# Antibody variants against a histidine kinase surface

The antibody Fv described here covers a surface of β-strands, flanked by helices and loops, on a histidine kinase from the Terrabacteria group. The site presents hydrophobic side chains, exposed backbone and several charged residues. No binding measurements enter this account; every structure and outcome is computed.

Target sequence: MKVSIEEISKEQEEEILIRCHEVDDNIHEIVNKLKSDPLIMLGYHHDIVHRIQLSDIYYFEAVDGKVFIYCKDSVYEVKQKLYELEELCKEMKYFRSSKSTVLNIAKISFIHPSISGRFEAVLDNGERIVISRQYVPVLKQMLGL

Starting design: VH: QVQLQESGPGLVKPSETLSLTCTVSGFSSTYYYDHWVRQAPGKGLEWLGVIYYGGVTQYNTPFTSRLTISVDTSKNQFSLKLSSVTAADTAVYYCARLEPRFQWHWGQGTLVTVSS VL: EIVLTQSPDFQSVTPKEKVTITCRASQSVSKFFHWYQQKPDQSPKLLIKHTSELVSGIPSRFSGSGSGTDFTLTINSLEAEDAATYYCQQHILLFITFGQGTKLEIK

Predicted starting complex, target first:
Amino acid sequence: MKVSIEEISKEQEEEILIRCHEVDDNIHEIVNKLKSDPLIMLGYHHDIVHRIQLSDIYYFEAVDGKVFIYCKDSVYEVKQKLYELEELCKEMKYFRSSKSTVLNIAKISFIHPSISGRFEAVLDNGERIVISRQYVPVLKQMLGL
Amino acid sequence: QVQLQESGPGLVKPSETLSLTCTVSGFSSTYYYDHWVRQAPGKGLEWLGVIYYGGVTQYNTPFTSRLTISVDTSKNQFSLKLSSVTAADTAVYYCARLEPRFQWHWGQGTLVTVSS
Amino acid sequence: EIVLTQSPDFQSVTPKEKVTITCRASQSVSKFFHWYQQKPDQSPKLLIKHTSELVSGIPSRFSGSGSGTDFTLTINSLEAEDAATYYCQQHILLFITFGQGTKLEIK
């Protein structure tokens, strides 16, 4: 089976096209796998493309005009802007924790107060993420507090 | 491997201050959260409070006027002071440290009896 | 303050039976909900963290479930060594409360 990838303009809708002689059980299995993994992010590291499941991502961070994906013990660059990632992940348990960070609530181990009305989230990999005062009410609402 | 040991008087008179120290040994992460928990004889667990980096404390509501938790980083110790004790404060007192990755370390517990 | 209410307070059970312990929170605690086991003269031992995550080294017969305010600890095939007191616990914003405890005894 030949696999082709085409970069398109941002105004065009992204799609996956499967061309086959017959729609058999193998084709159905491919389609079911694609549906069971609704969001795969493409992350870049030294010009190598990585396929990253959204559920494996701890947070996104904007640094010096670039946006990065932080996983358990790896980091990748993405081409999307932070606000685009926030919108893409709106149906998942992600929230903007600061002007520069979008955080996966599923990766939080615990949260505690910090100075000046801020909170800190401690992730299950031990990493600490500051939650800016502006976003504390949003976090409380998402947690049902 | 982190190990915690409670120490202090096992008998305290009513109206006096109950004072306990938890000594921490072994390797610990840079960031941790030090808790006190007690258990009256035949009763359930009761959280008293926490102290963590930056000197931040949180106390369980019934204890806010009587409880002080403090830390001495040079001795790798943290302490509990509970003022104006009564017989209701008789309990086994546990110290516990929470580290990142949700790792808990508990002391063995020490019985403190409040009796005249 | 978040109050946790366990049920039952006490249960006498036969080995190999399925045991269910429930805990109700007075308000939502999200996933920040845990189960502990305590045997006489011992410190509490964490069994289940974040509602349903089995702690390393805990037998697979233990499981946790629930969401929001209603949580359940299940022991699918009780062993003699499971005789203990079980506590639910929440730790939202590092403010901790425990349930009153459930004592399991072996018949």

Binder residues carry H: or L: for the heavy or light chain, and target residues have no prefix. Numbering is sequential along each chain. Initially, the light chain lies along Ile105 to His112 and reaches Phe119, Leu143 and Leu145, while the heavy chain covers Phe110, His112, Pro113 and parts of the stretch from Glu120 to Arg128. Each trial modifies the running best, at first the starting design, and its mutations are carried forward only where stated.

## Contacts around Phe110 and Arg128

Trial 1, L:p.Phe32Leu + L:p.Ile92Trp, is predicted to be very harmful. L:Phe32 originally rests against Ile108 through Ile111 and Leu143, and L:Ile92 against Leu145. The variant cannot be placed reliably, so its contacts are unknown. Leucine may cover less surface than the ring, or tryptophan may be too bulky.

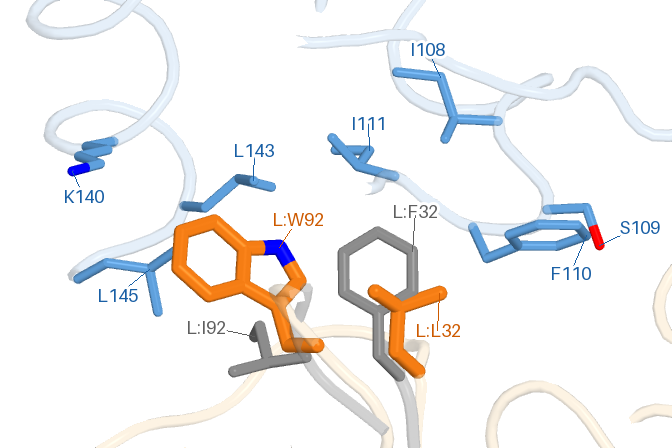
L:p.Phe32Leu + L:p.Ile92Trp on the earlier pose near Phe110, Leu143 and Leu145, with old side chains gray, new ones orange and target residues blue. Throughout, dashed lines are the polar contacts of just the one model drawn; the text goes by what most predictions agree on, which may be fewer bonds.

In trial 2, H:p.Tyr31Ile + H:p.Arg101Tyr, the modelled interaction gets weaker. H:Ile31 still touches Arg128 but lacks tyrosine's hydrogen bond to it. H:Tyr101 meets Asp124 and bonds through its backbone to Ser109, replacing arginine's contacts with Asn125. H:Tyr53 also loses its bond to Arg128, so reduced polar pairing may explain the decline.

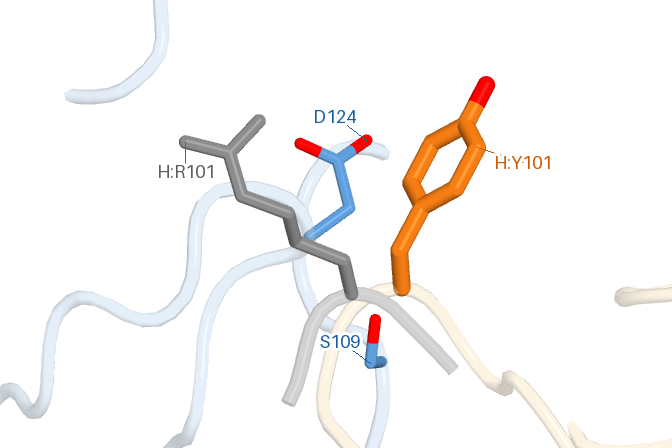
H:p.Arg101Tyr beside Ser109 and Asp124, with the old binder overlaid on the new pose.

Trial 3, H:p.Tyr31Phe + H:p.Tyr33Asn + H:p.Arg101Phe, is strongly disfavored by the calculation. The original side chains hydrogen-bond to Arg128, His112 and the Asn125 backbone, respectively. No dependable complex emerges, perhaps because two polar groups disappear together with the ring covering Phe110 and His112.

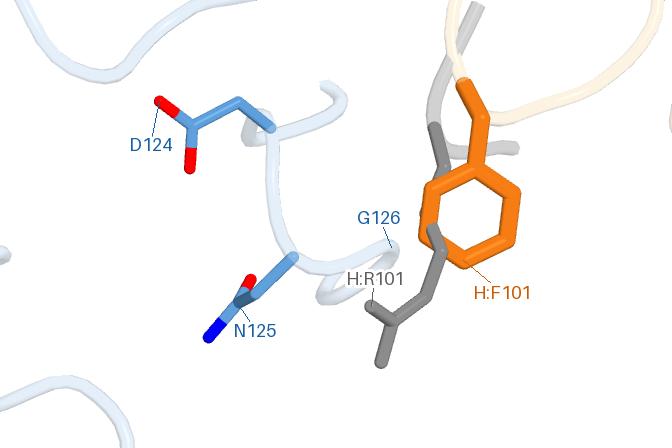
H:p.Arg101Phe near Asp124, Asn125 and Gly126.

Trial 4, H:p.Tyr33Ile + L:p.Phe32Tyr, is expected to give a much weaker binder. Both original rings touch Phe110, and the variant's position is uncertain. Isoleucine cannot reproduce the bond to His112, and the added light-chain hydroxyl may fit poorly, but these effects cannot be separated.

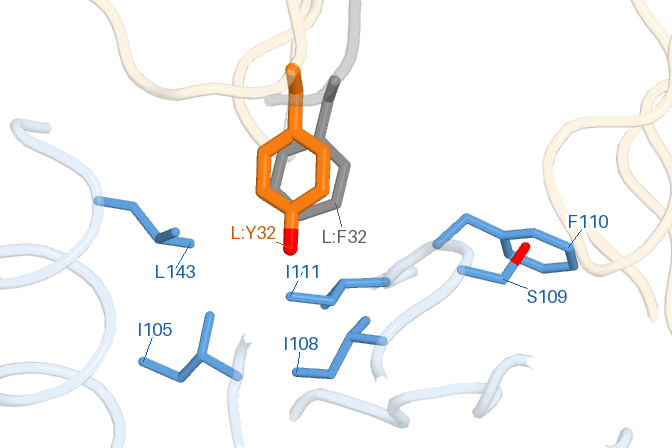
L:p.Phe32Tyr among Ile108, Ser109, Phe110, Ile111 and Leu143.

## The edges at Leu143 and Pro113

Trial 5, L:p.Ser28His + L:p.Ser30Phe, is predicted to be harmless but brings no gain. Both serines only graze the target. L:His28 finds no lasting partner, while L:Phe30 settles against Leu143. Meanwhile L:Phe32 loses Leu143 and Ile111, suggesting that hydrophobic contact is merely redistributed.

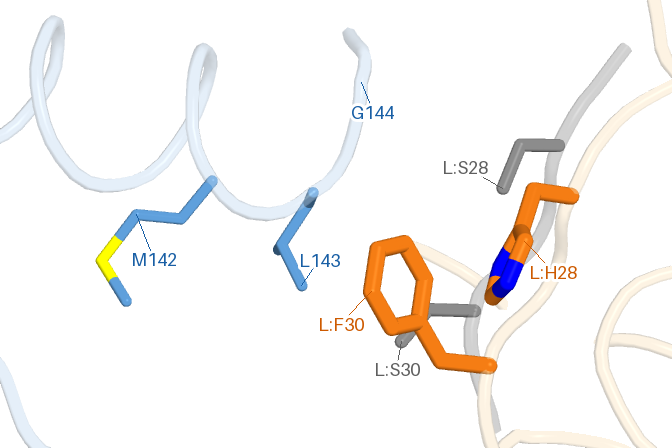
L:p.Ser28His + L:p.Ser30Phe near Met142, Leu143 and Gly144.

Trial 6, H:p.Ile51Met + H:p.Tyr52Asn, is predicted to be helpful and becomes the running best. Neither residue at H:51 contacts the target steadily. H:Asn52 still touches His112 but lacks tyrosine's bond to the Pro113 backbone. Nearby, H:Tyr33 switches its hydrogen bond from His112 to Glu120 and gains Val122, while H:Val50 reaches His112. The benefit may come from this rearrangement of neighbors.

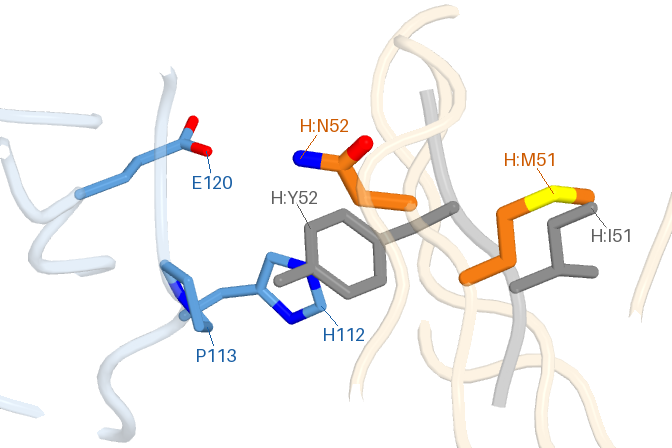
H:p.Ile51Met + H:p.Tyr52Asn with His112, Pro113 and Glu120.

Trial 7, H:p.Asn52Tyr + H:p.Gly54Thr, is disfavored by the calculation. The restored tyrosine touches His112 as asparagine does, and H:54 has no stable contact before or after. H:Tyr33 and H:Val50 surrender their recent gains, a plausible source of the setback.

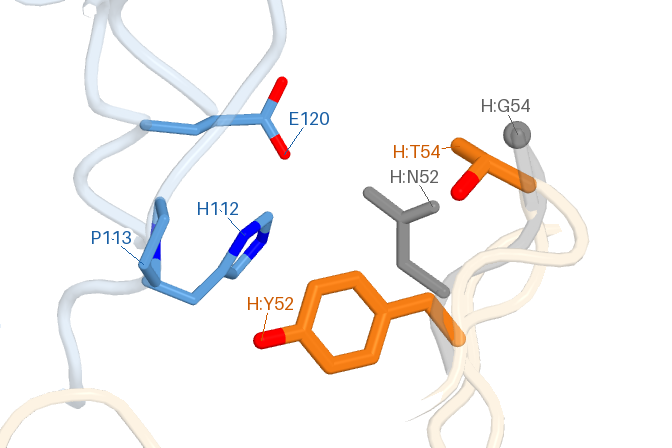
H:p.Asn52Tyr + H:p.Gly54Thr with His112, Pro113 and Glu120.

With trial 8, H:p.Leu98Asn + L:p.Leu94Arg, the modelled interaction gets far weaker. In the running best, H:Leu98 lies against Phe110, and L:Leu94 against Pro113 and Phe119. The variant has no trustworthy placement; polar and charged replacements probably suit these nonpolar partners badly.

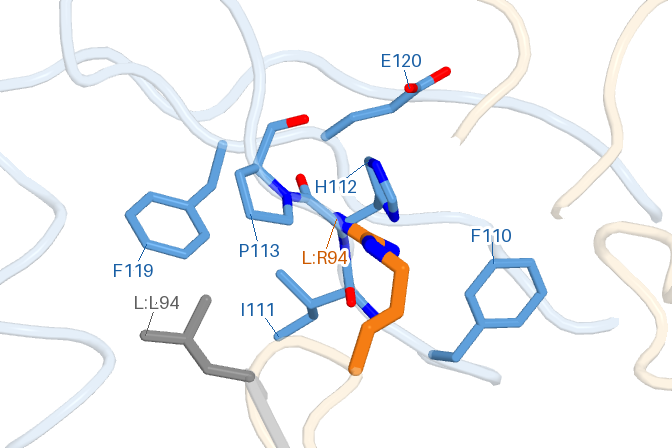
L:p.Leu94Arg on the earlier pose near Ile111, Pro113 and Phe119.

Trial 9, H:p.Asn52Phe + H:p.Gln58Trp, is predicted to be severely harmful. H:Asn52 contacts His112 and H:Gln58 only brushes Pro113, whereas the new contacts cannot be assigned. Two large rings may crowd this edge, although tyrosine fits at H:52 in other variants.

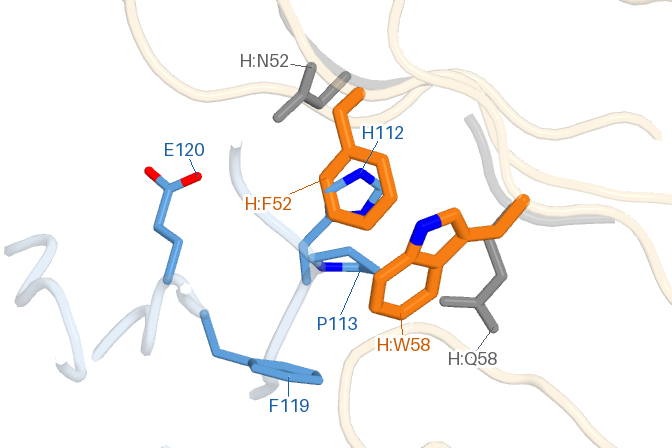
H:p.Asn52Phe + H:p.Gln58Trp on the earlier pose beside His112 and Pro113.

## The backbone from Ile105 to Ile108

Trial 10, H:p.Tyr31Asp + L:p.Lys31Val, yields what is expected to be a far weaker binder. L:Lys31 normally donates hydrogen bonds to the backbone of Ala106 and Ile108, which a valine side chain cannot do. Aspartate could in principle pair with Arg128 in place of H:Tyr31, but no credible binding arrangement supports that idea.

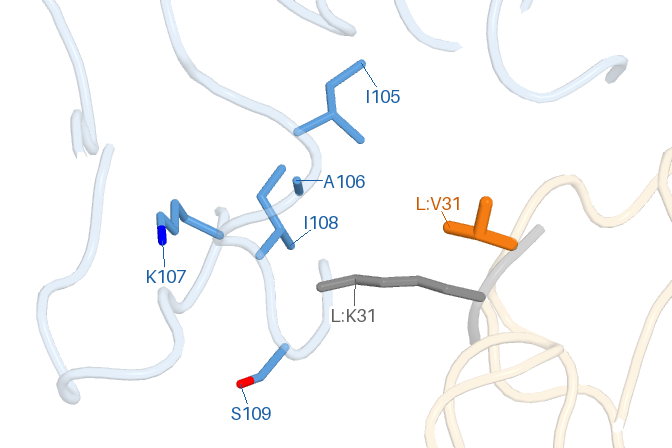
L:p.Lys31Val beside Ile105, Ala106 and Ile108.

Trial 11, L:p.Gln27Asn + L:p.Lys31Arg, is heavily disfavored by the calculation. L:Gln27 only skims Gly144 and Leu145, so suspicion falls on the lysine's backbone bonds. Arginine keeps the charge, but its broad, flat tip may not fit where a compact amine does. With two mutations and an unresolved complex, this remains an inference.

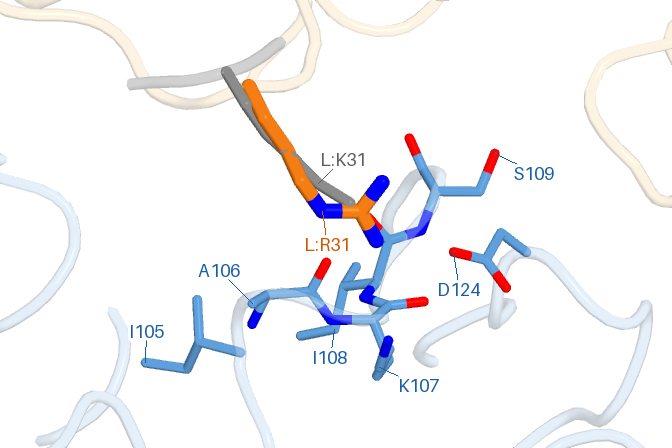
L:p.Lys31Arg on the earlier pose near Ala106, Ile108 and Asp124.

In trial 12, H:p.Tyr33Leu + L:p.Lys31Leu, the modelled interaction becomes much weaker. H:Leu33 retains Phe110 and His112 but loses Val122 and the bond to Glu120. L:Leu31 exchanges backbone hydrogen bonds for contact with Lys93, Ile105 and Ala106. The binder shifts, and H:Tyr31 loses its bond to Arg128. Nonpolar contact apparently compensates poorly for these polar links.

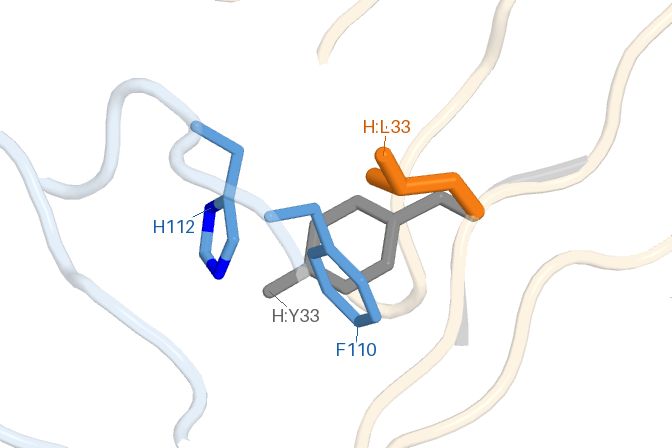
H:p.Tyr33Leu beside Phe110 and His112, with the old binder overlaid on the new pose.

## The strand from Ile111 to Ile115

Trial 13, H:p.Asn52Tyr + L:p.Leu94Gly, is favored by the calculation and is carried forward. H:Tyr52 adds Pro113 to the His112 contact. L:Gly94 gives up leucine's contacts with Pro113 and Phe119 but forms a backbone-to-backbone hydrogen bond with Ile111. L:Phe32 gains Phe110 and Ile111, and L:Leu93 gains Leu143, although heavy-chain bonds to Glu120 are lost. Removing the side chain may let the loop approach the strand, but neither mutation is tested alone.

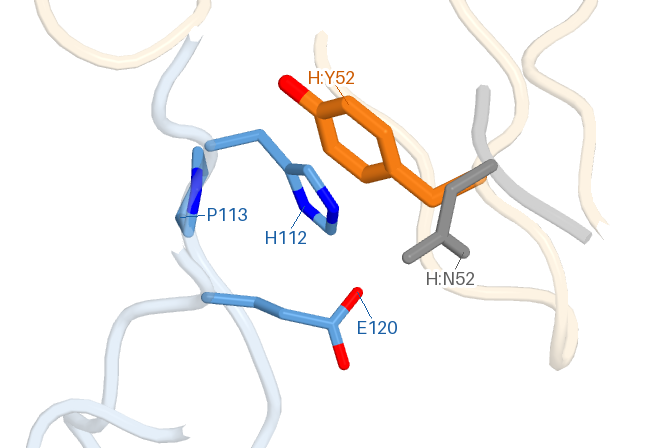
H:p.Asn52Tyr near His112, Pro113 and Glu120.

Trial 14, L:p.Phe32Arg + L:p.Leu93Tyr, is predicted to be highly harmful. L:Phe32 covers Ile108 through Ile111 and Leu143, while L:Leu93 nestles among Ile111, Phe119, Lys140, Leu143 and Leu145. The variant finds no convincing position, possibly because this largely hydrophobic patch resists added charge or bulk.

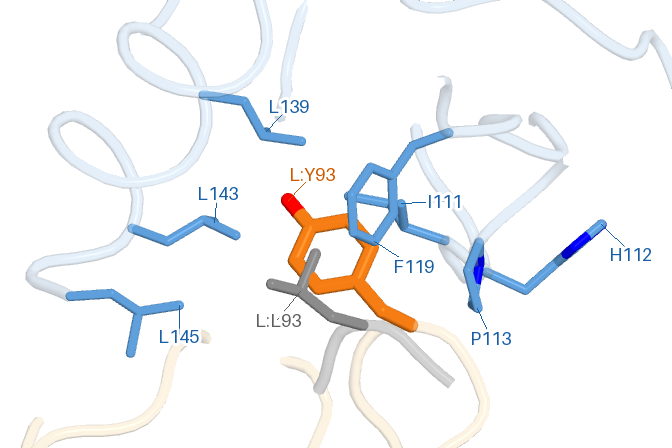
L:p.Leu93Tyr on the earlier pose among Ile111, Phe119, Leu139, Leu143 and Leu145.

Trial 15, L:p.Phe32Asn + L:p.Gly94Ala, is expected to produce a weaker binder. L:Ala94 preserves the backbone bond to Ile111. L:Asn32 replaces broad aromatic contact with hydrogen bonds to the Ile108 and Ser109 backbone, while H:Phe102 loses Phe110 and L:Lys31 loses its bond to Ile108. The missing ring seems the likelier cause, though alanine may contribute.

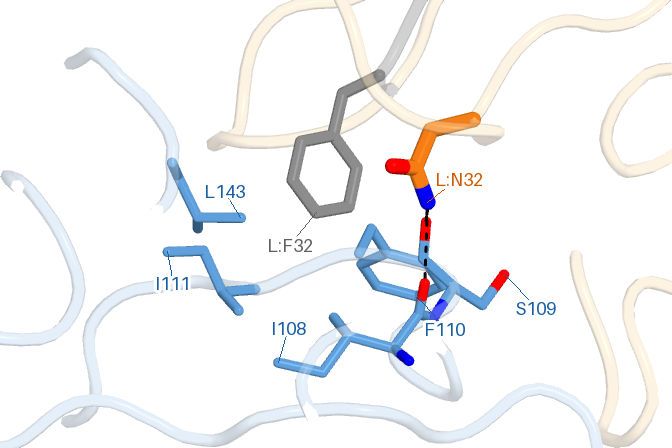
L:p.Phe32Asn beside Ile108, Ser109, Phe110, Ile111 and Leu143.

In trial 16, H:p.Gly54Thr + H:p.Glu99Asn + L:p.Thr51Ile, the modelled interaction gets stronger, and all three mutations are kept. H:Thr54 newly grazes Ser114 and Ile115, H:99 remains in marginal contact with Phe110, and L:51 still has no steady partner. These contacts do not explain the gain. It may be indirect, since H:Tyr53 recovers hydrogen bonds to Glu120 and Arg128.

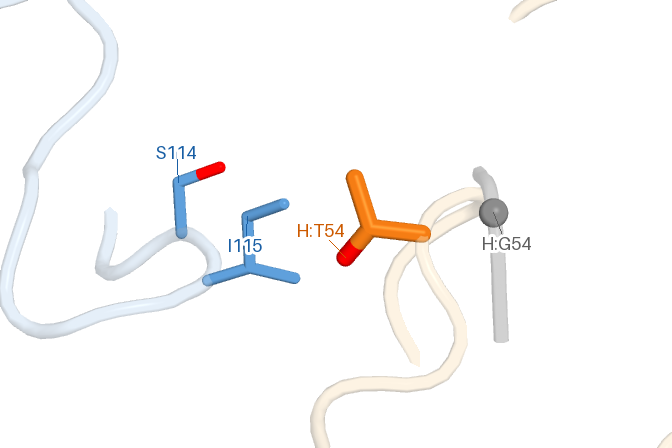
H:p.Gly54Thr beside Ser114 and Ile115.

## The whole interface

The overall best is the trial 16 design, expected to be a much stronger binder than the start. It carries H:p.Ile51Met + H:p.Gly54Thr + H:p.Glu99Asn + L:p.Thr51Ile + L:p.Leu94Gly, with H:52 returned to tyrosine.

Final design: VH: QVQLQESGPGLVKPSETLSLTCTVSGFSSTYYYDHWVRQAPGKGLEWLGVMYYTGVTQYNTPFTSRLTISVDTSKNQFSLKLSSVTAADTAVYYCARLNPRFQWHWGQGTLVTVSS VL: EIVLTQSPDFQSVTPKEKVTITCRASQSVSKFFHWYQQKPDQSPKLLIKHISELVSGIPSRFSGSGSGTDFTLTINSLEAEDAATYYCQQHILGFITFGQGTKLEIK

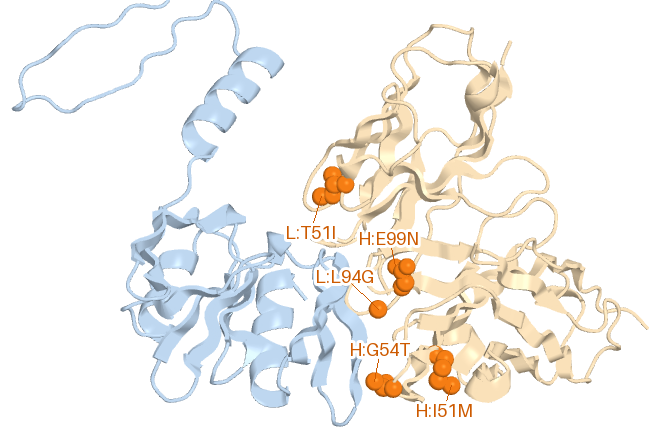
The final complex, with the target pale blue, the binder pale orange and side chains that differ from the start as orange spheres.

Because every trial combines mutations, preferences at single positions are inferred. The predictions favor aromatic and aliphatic cover around Phe110, supplied by H:Tyr33, H:Leu98, H:Phe102 and L:Phe32, with L:Leu93 in the adjoining hydrophobic patch. They also favor hydrogen bonds to exposed target backbone, from lysine at L:31 and from the main chain of a small residue at L:94, glycine in the best design. At the charged edge, they favor tyrosines at H:31 and H:53 that bond to Arg128, the latter also to Glu120. H:52 accepts tyrosine or asparagine, depending on the accompanying mutations.

The calculation disfavors every variant that replaces H:Tyr31, H:Tyr33, L:Lys31 or L:Phe32, even conservatively. It likewise argues against putting charge on the hydrophobic center or crowding large rings beside Pro113 and Leu145.